# Designing a minibinder for a streptococcal nucleotidyltransferase domain

An isoleucine on one of the target's helices sits among leucine and phenylalanine side chains of the starting binder. The target is a nucleotidyltransferase domain-containing protein from Streptococcus, and the design is a 66-residue minibinder. All structures and binding effects here come from computation rather than measurement.

Target sequence: MVYAIEEIKDKIQPIAEKYKLPIVYLFGSYARNEADDESDIDIAVSVQDLDITGFELLDLEAEIKSSFSVPVDFLVVEDIELGKSPIAIQVKKNFEKEKVKLYETGSVRKRLLLS

Starting binder: PSPAERFEELIRRIERLEPSRLARYFIKELRKMFRGGDEEGRREVVELARDLLEEAEEEAEARRRQ

Predicted structure:
Amino acid sequence: MVYAIEEIKDKIQPIAEKYKLPIVYLFGSYARNEADDESDIDIAVSVQDLDITGFELLDLEAEIKSSFSVPVDFLVVEDIELGKSPIAIQVKKNFEKEKVKLYETGSVRKRLLLS
Amino acid sequence: PSPAERFEELIRRIERLEPSRLARYFIKELRKMFRGGDEEGRREVVELARDLLEEAEEEAEARRRQ
């Protein structure tokens, strides 16, 4: 099973609104339009300027993972940005090149105005 | 030891240090790179795993100083 990106956006939107996330990105094979039946969905959430507890972050991760019937990799954008090892630098570069925005604060207001 | 044996040993050592969510993602990426690499590529992946282990050890040591 391979999700369409619009399906992923639809599932992410209510969760991102609930947790007041500023941005959610897709990356990896789904973002590159190369996903197959074996692919994980790779999701990175931004928690910039949020006062989110470790327990809340675990709840967020579980809620996102339970929304899909395929495996999900859940990362935090701010953690990716801080990585220092050579593999971390490579992953950071790939993430910046391939990331696709699934959600950004303010998107709901824009859709209401246009409908 | 072969590159594969060195790689797997390094991964086991990282896993015993209770790696972060991000480090577990890196392990997954390293496994894909190792599987897809030629002899030179596999040696490079072993070095990436060694660097990741060093970072994980530093993080584990920092936690113990608490």

That isoleucine, Ile87, belongs to a nonpolar stretch of the target with Pro86, Ala88 and Val91. The target also offers Phe27, Phe74 and Leu75, and the acidic Asp40, Glu61 and Asp73. Binder helix 2 covers most of this site, while helix 3 meets target residues 85 to 87. Each variant is made from and compared with the baseline, the best design so far.

## L52V

What's the binding verdict on L52V?

Prediction: Unfavorable, with much weaker binding. Valine in binder helix 3 still touches target Ile87, but the pose shifts, and binder Leu22 trades target Asp79 and Ile80 for Ala88 and Val91. Leucine's shape may help seat the binder, and it stays.

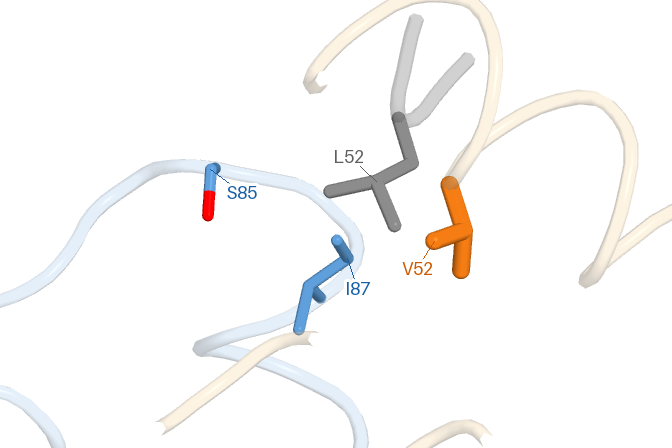
L52V, with the old side chain gray, the new one orange, and target Ser85 and Ile87 blue. Each close-up shows one of several predicted models, with close polar atoms joined by dashes; the text goes by what most predictions agree on, which may be fewer bonds.

## R21K/Y25F

Is the R21K/Y25F variant's binding stronger or weaker?

Prediction: Weaker. In binder helix 2, lysine keeps arginine's salt bridge to target Glu61 but loses its packing against Phe74 and Leu75. Phenylalanine retains tyrosine's contacts. The lost packing is a plausible cause, though the missing hydroxyl cannot be excluded. Neither substitution is kept.

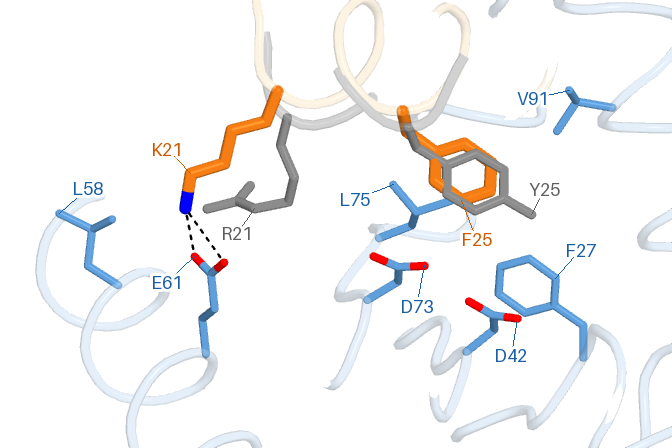
R21K/Y25F with target Phe27, Glu61, Asp73, Leu75 and Val91.

## F26W

Does F26W do anything to binding at all?

Prediction: Yes, it weakens it greatly. Binder Phe26, in helix 2, rests against target Ile87, Ala88 and Val91. Tryptophan exchanges Ala88 for Gln90, while binder Tyr25 loses target Val91 and binder Leu48 loses target Pro86. The larger ring may crowd the interface, and it is dropped.

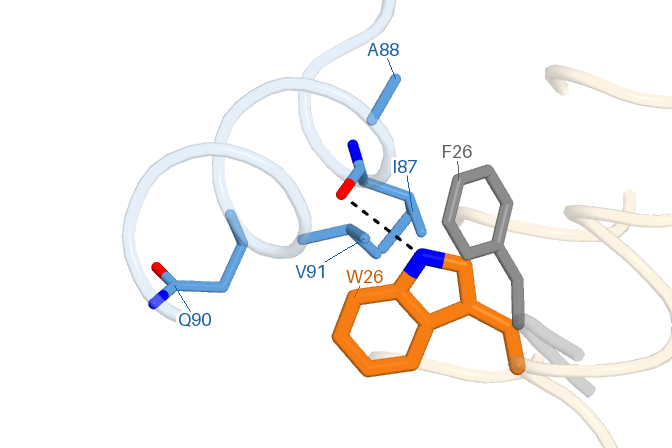
F26W with target Ile87, Ala88, Gln90 and Val91.

## Y25V

What's the verdict on Y25V?

Prediction: Unfavorable, with far weaker binding. Binder Tyr25 reaches from helix 2 to target Phe27, Asp73, Leu75 and Val91. With valine, no reliable bound arrangement emerges, perhaps because a short, branched side chain cannot cover that surface. Tyrosine stays.

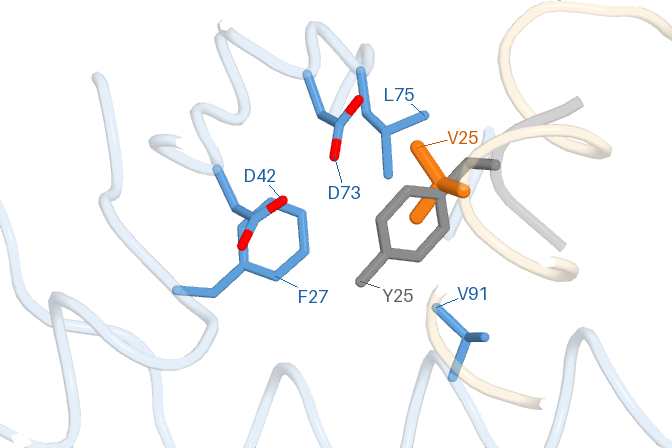
Y25V with target Phe27, Asp73, Leu75 and Val91.

## K28Y

Pick the word for K28Y's binding: stronger or weaker?

Prediction: Weaker, by a wide margin. Binder Lys28, in helix 2, forms salt bridges with target Asp40 and Asp73. The tyrosine variant cannot be placed with confidence, suggesting that this acidic patch needs a positive partner. Lysine stays.

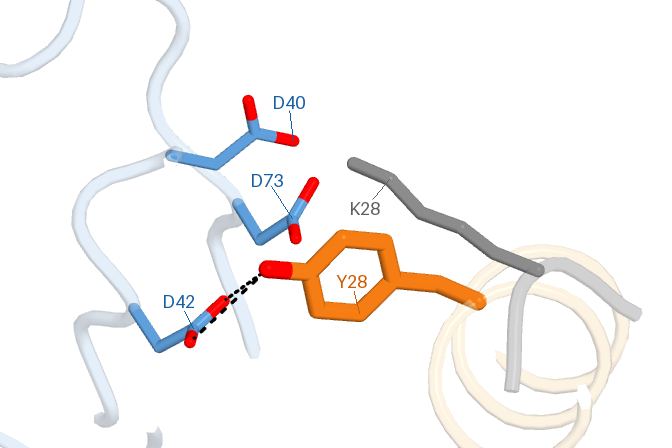
K28Y with target Asp40, Asp42 and Asp73.

## Y25N/E55L

Does Y25N/E55L affect binding?

Prediction: Yes, it weakens it sharply. The binder gives up both its Tyr25 ring and the helix 3 glutamate that hydrogen-bonds to target Ser85. Its position on the target becomes uncertain, and either loss could contribute. The baseline stands.

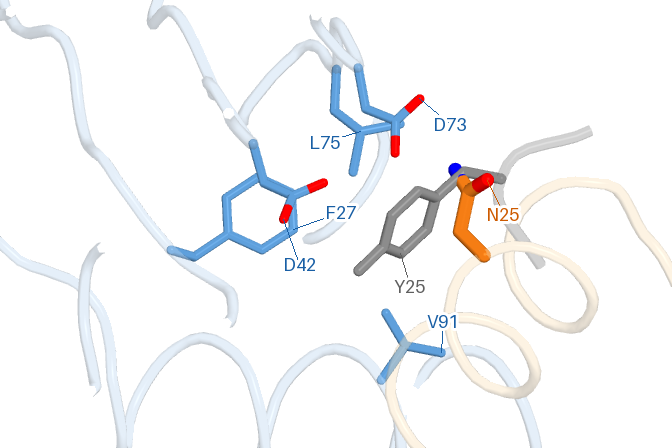
Y25N with target Phe27, Asp73, Leu75 and Val91.

## R21Y

What's the binding verdict on R21Y?

Prediction: Unfavorable, with much weaker binding. Tyrosine lies against target Leu57, Glu61 and Phe74, but a hydrogen bond replaces the salt bridge to Glu61, and contact with Leu75 disappears. Binder Leu52 also loses target Ile87. The neutral ring seems a poor substitute for arginine's charge and reach, and it is discarded.

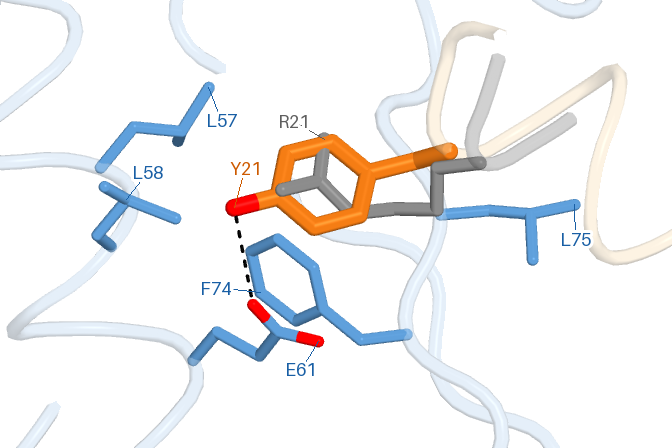
R21Y with target Leu57, Glu61, Phe74 and Leu75.

## Y25A/E55S

Is binding stronger or weaker with Y25A/E55S?

Prediction: Far weaker. No dependable complex emerges. Alanine probably leaves the target surface around Phe27 and Leu75 uncovered, and serine may fall short of target Ser85, but their effects cannot be separated. Neither is kept.

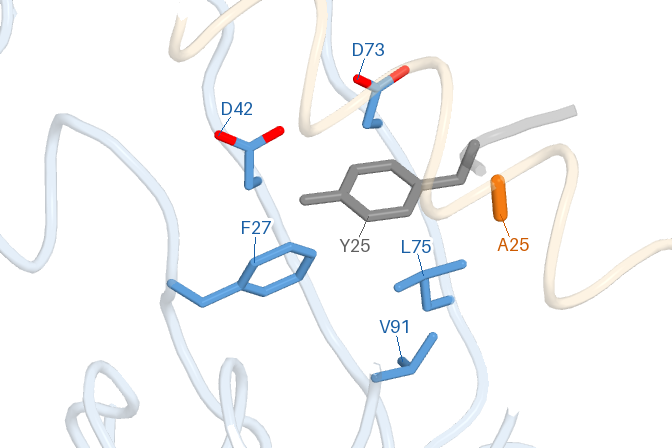
Y25A with target Phe27, Asp73, Leu75 and Val91.

## L48A/E55P

Does L48A/E55P change binding at all?

Prediction: Yes, it weakens it greatly. In the baseline's helix 3, Leu48 touches target Pro86 and Glu55 bonds to target Ser85, whereas the variant has no trustworthy placement. Alanine offers less packing surface and proline tends to disrupt helices, so either may be responsible. Both are dropped.

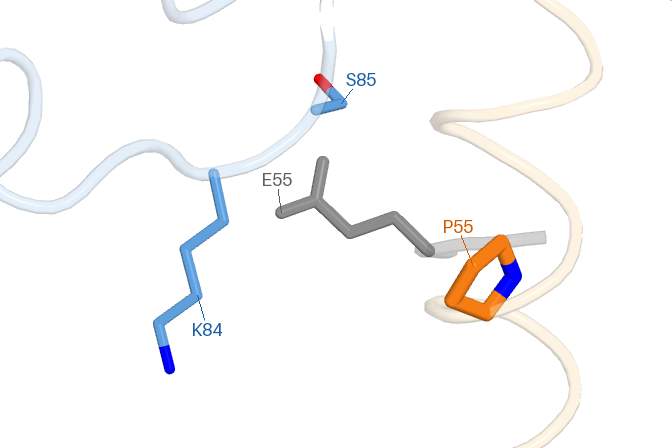
E55P, with the variant laid onto the earlier design's pose, beside target Lys84 and Ser85.

## L52W

What's the verdict on L52W?

Prediction: Indifferent, with no real change. Tryptophan keeps leucine's contact with target Ile87. Binder Lys28 gains a salt bridge to target Asp42, and binder Glu29 reaches target Val91 and Asn94, but the binder's Arg21, Leu22 and Tyr25 each lose some packing. Gains and losses may cancel, and the starting design remains the baseline.

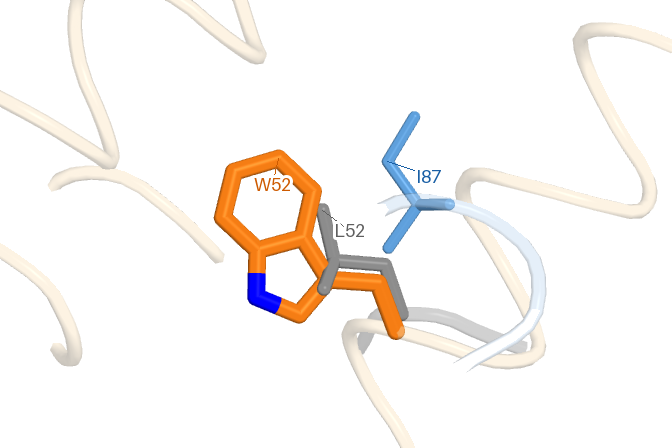
L52W, with the old binder laid onto the new pose, beside target Ile87.

## E29I

Pick the word for E29I's binding: stronger or weaker?

Prediction: Stronger. Binder Glu29, in helix 2, has no consistent target contact, while isoleucine just grazes target Ile87. Binder Glu55 also gains a hydrogen bond to the backbone of target Ser85. A nonpolar side chain may suit this neighborhood, though so light a touch is a thin explanation. E29I enters the baseline.

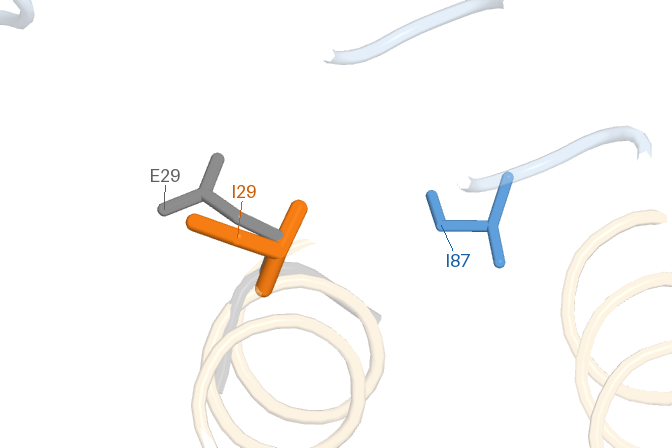
E29I with target Ile87.

## A56V/E57R

Does A56V/E57R do anything to binding?

Prediction: Yes, it strengthens it. Neither position in binder helix 3 makes lasting contact with the target before or after, so contacts do not explain the gain. Both substitutions join the baseline, with their separate contributions unknown.

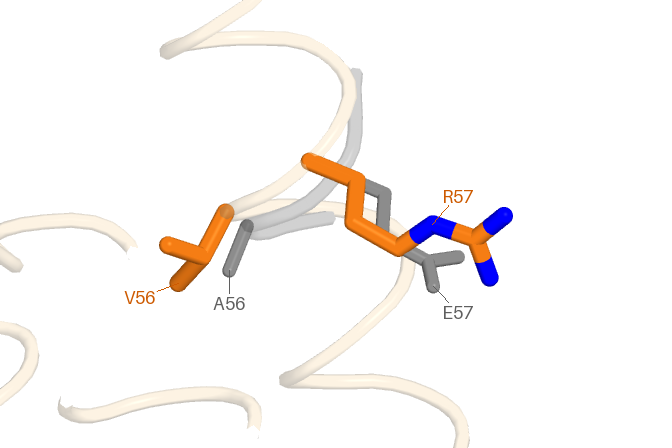
A56V/E57R, with no target residue close enough to be drawn.

## L52M

What's the binding verdict on L52M?

Prediction: Unfavorable, with far weaker binding. Methionine still meets target Ile87, but the binder shifts and its Phe26 loses target Ala88 and Val91, which binder Leu22 now touches. The resemblance to L52V suggests that position 52 influences how helix 2 sits. Leucine stays.

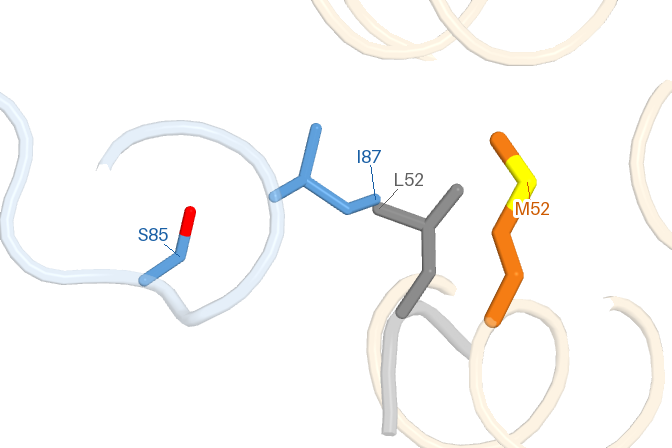
L52M with target Ser85 and Ile87.

## F26N

Is the F26N variant's binding stronger or weaker?

Prediction: Stronger. Asparagine keeps contact with target Ile87 but gives up Ala88 and Val91. The binder's Arg21 and Leu22 also lose some packing, while its Glu55 gains contact with target Lys84. A smaller side chain may let helix 3 settle against that loop, although the contacts alone hardly explain the gain. F26N joins the baseline.

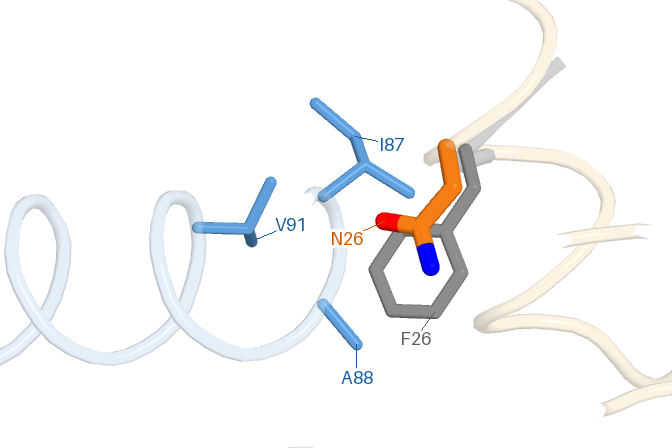
F26N with target Ile87, Ala88 and Val91.

## I29V/L30F

Does I29V/L30F affect binding?

Prediction: Yes, it weakens it sharply. In binder helix 2, valine loses isoleucine's faint contact with target Ile87 and Val91, while Phe30 meets Ile87 as leucine does. Binder Tyr25 loses target Val91, and binder Asn26 loses target Ile87. The bulkier ring may displace its neighbors, but valine could also contribute. Neither is kept.

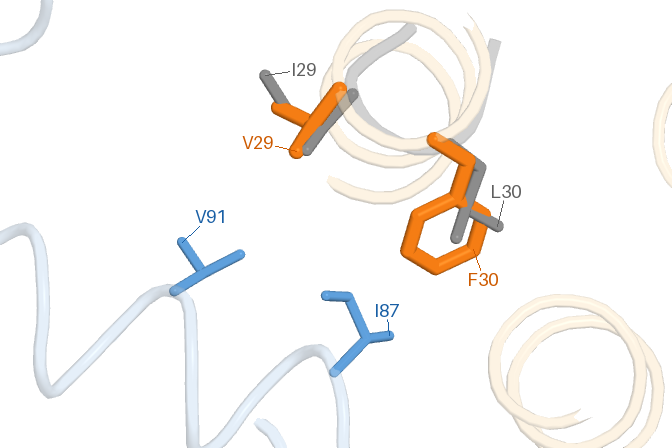
I29V/L30F with target Ile87 and Val91.

## R21N/Y25N

What's the verdict on R21N/Y25N?

Prediction: Unfavorable, with much weaker binding. The binder loses the charge that pairs with target Glu61 and the ring that lies against target Phe27 and Leu75. No convincing bound arrangement emerges, plausibly because short, neutral amides can fill neither role. The baseline stands.

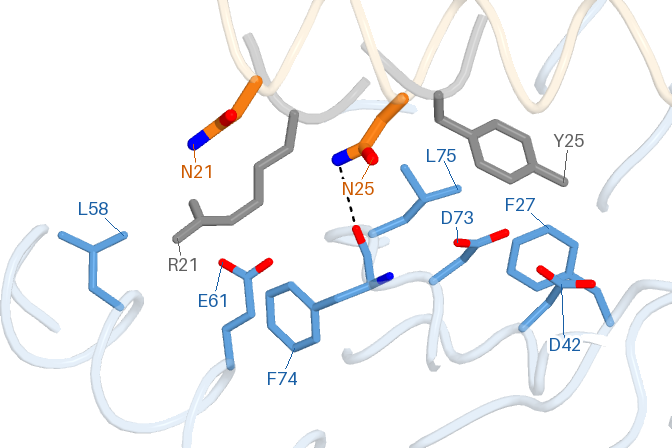
R21N/Y25N with target Phe27, Glu61, Asp73, Phe74, Leu75 and Val91.

## Y25H/N26T

Which word fits Y25H/N26T's binding: stronger or weaker?

Prediction: Weaker. Histidine retains tyrosine's packing partners and adds a hydrogen bond to target Asp73, and threonine keeps contact with target Ile87. However, binder Lys28 and Leu48 lose packing against target Asp73 and Pro86, respectively. Those losses may outweigh the new bond, though neither substitution can be singled out. Both are dropped.

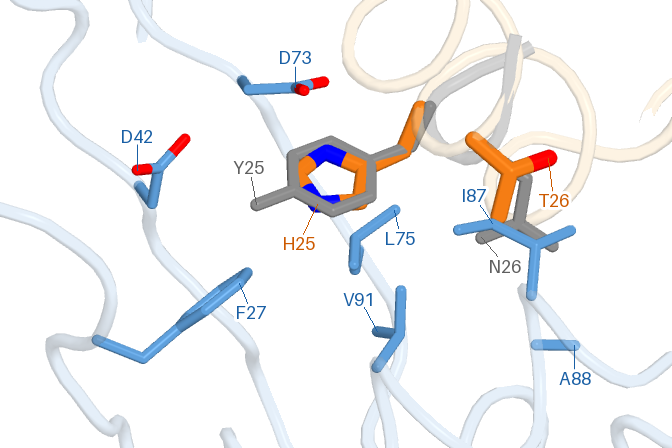
Y25H/N26T with target Phe27, Asp73, Leu75, Ile87 and Val91.

## I29E/L48M

Does I29E/L48M do anything to binding at all?

Prediction: Not really, it's neutral. Glutamate rests against target Val91, which isoleucine only brushes, and methionine adds target Ile87 to leucine's Pro86 contact. Binder Lys28 and Glu55 lose packing against target Asp73 and Lys84, respectively. Methionine might offset a cost of restoring glutamate, but it is not tested alone. The baseline is unchanged.

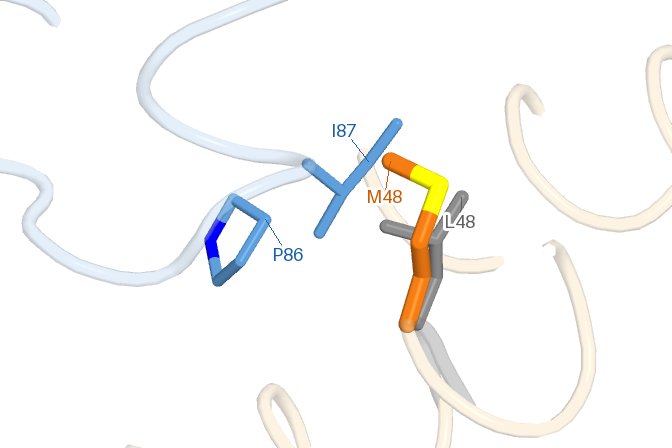
L48M with target Pro86 and Ile87.

## F26N/E29I/A56V/E57R

The best design overall carries these four substitutions. It is predicted to bind far better than the starting design, with a confidently modelled interface.

Final binder: PSPAERFEELIRRIERLEPSRLARYNIKILRKMFRGGDEEGRREVVELARDLLEEVREEAEARRRQ

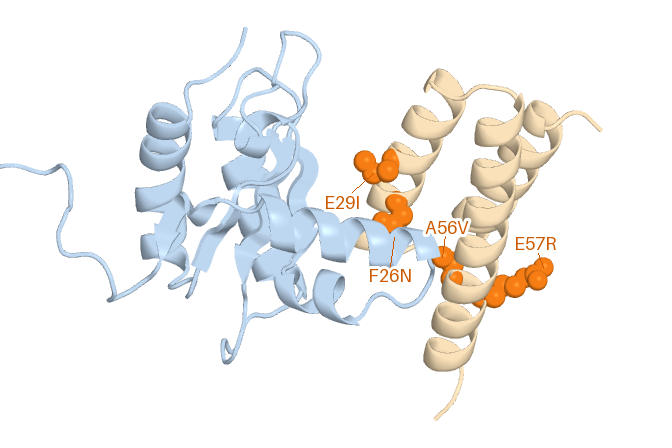
The whole final complex, with the target pale blue, the binder pale orange, and side chains that differ from the start as orange spheres.

## What this target wants from a binder

The predictions favor a helix 2 with an aromatic ring flanked by positive charges. Binder Tyr25 covers target Phe27, Asp73, Leu75 and Val91. Binder Arg21 pairs with target Glu61 while lying against Leu57 and Phe74, and binder Lys28 bridges target Asp40 and Asp73. Every variant that alters one of these binder residues is predicted to bind more weakly.

Around target Pro86 and Ile87, the predictions favor binder leucines at 30, 48 and 52, a compact asparagine at 26 and, less firmly, isoleucine at 29. Binder Glu55 supplies hydrogen bonds to the target's Lys84 and Ser85, although no variant isolates its contribution. Away from the contacts, binder Val56 and Arg57 are favored as a pair.

The modelled results argue against removing the binder's ring at 25, neutralizing 21 or 28, or placing tryptophan at 26. At binder position 52, hydrophobicity alone appears insufficient: tryptophan is tolerated, but valine and methionine both shift the pose at a large predicted cost.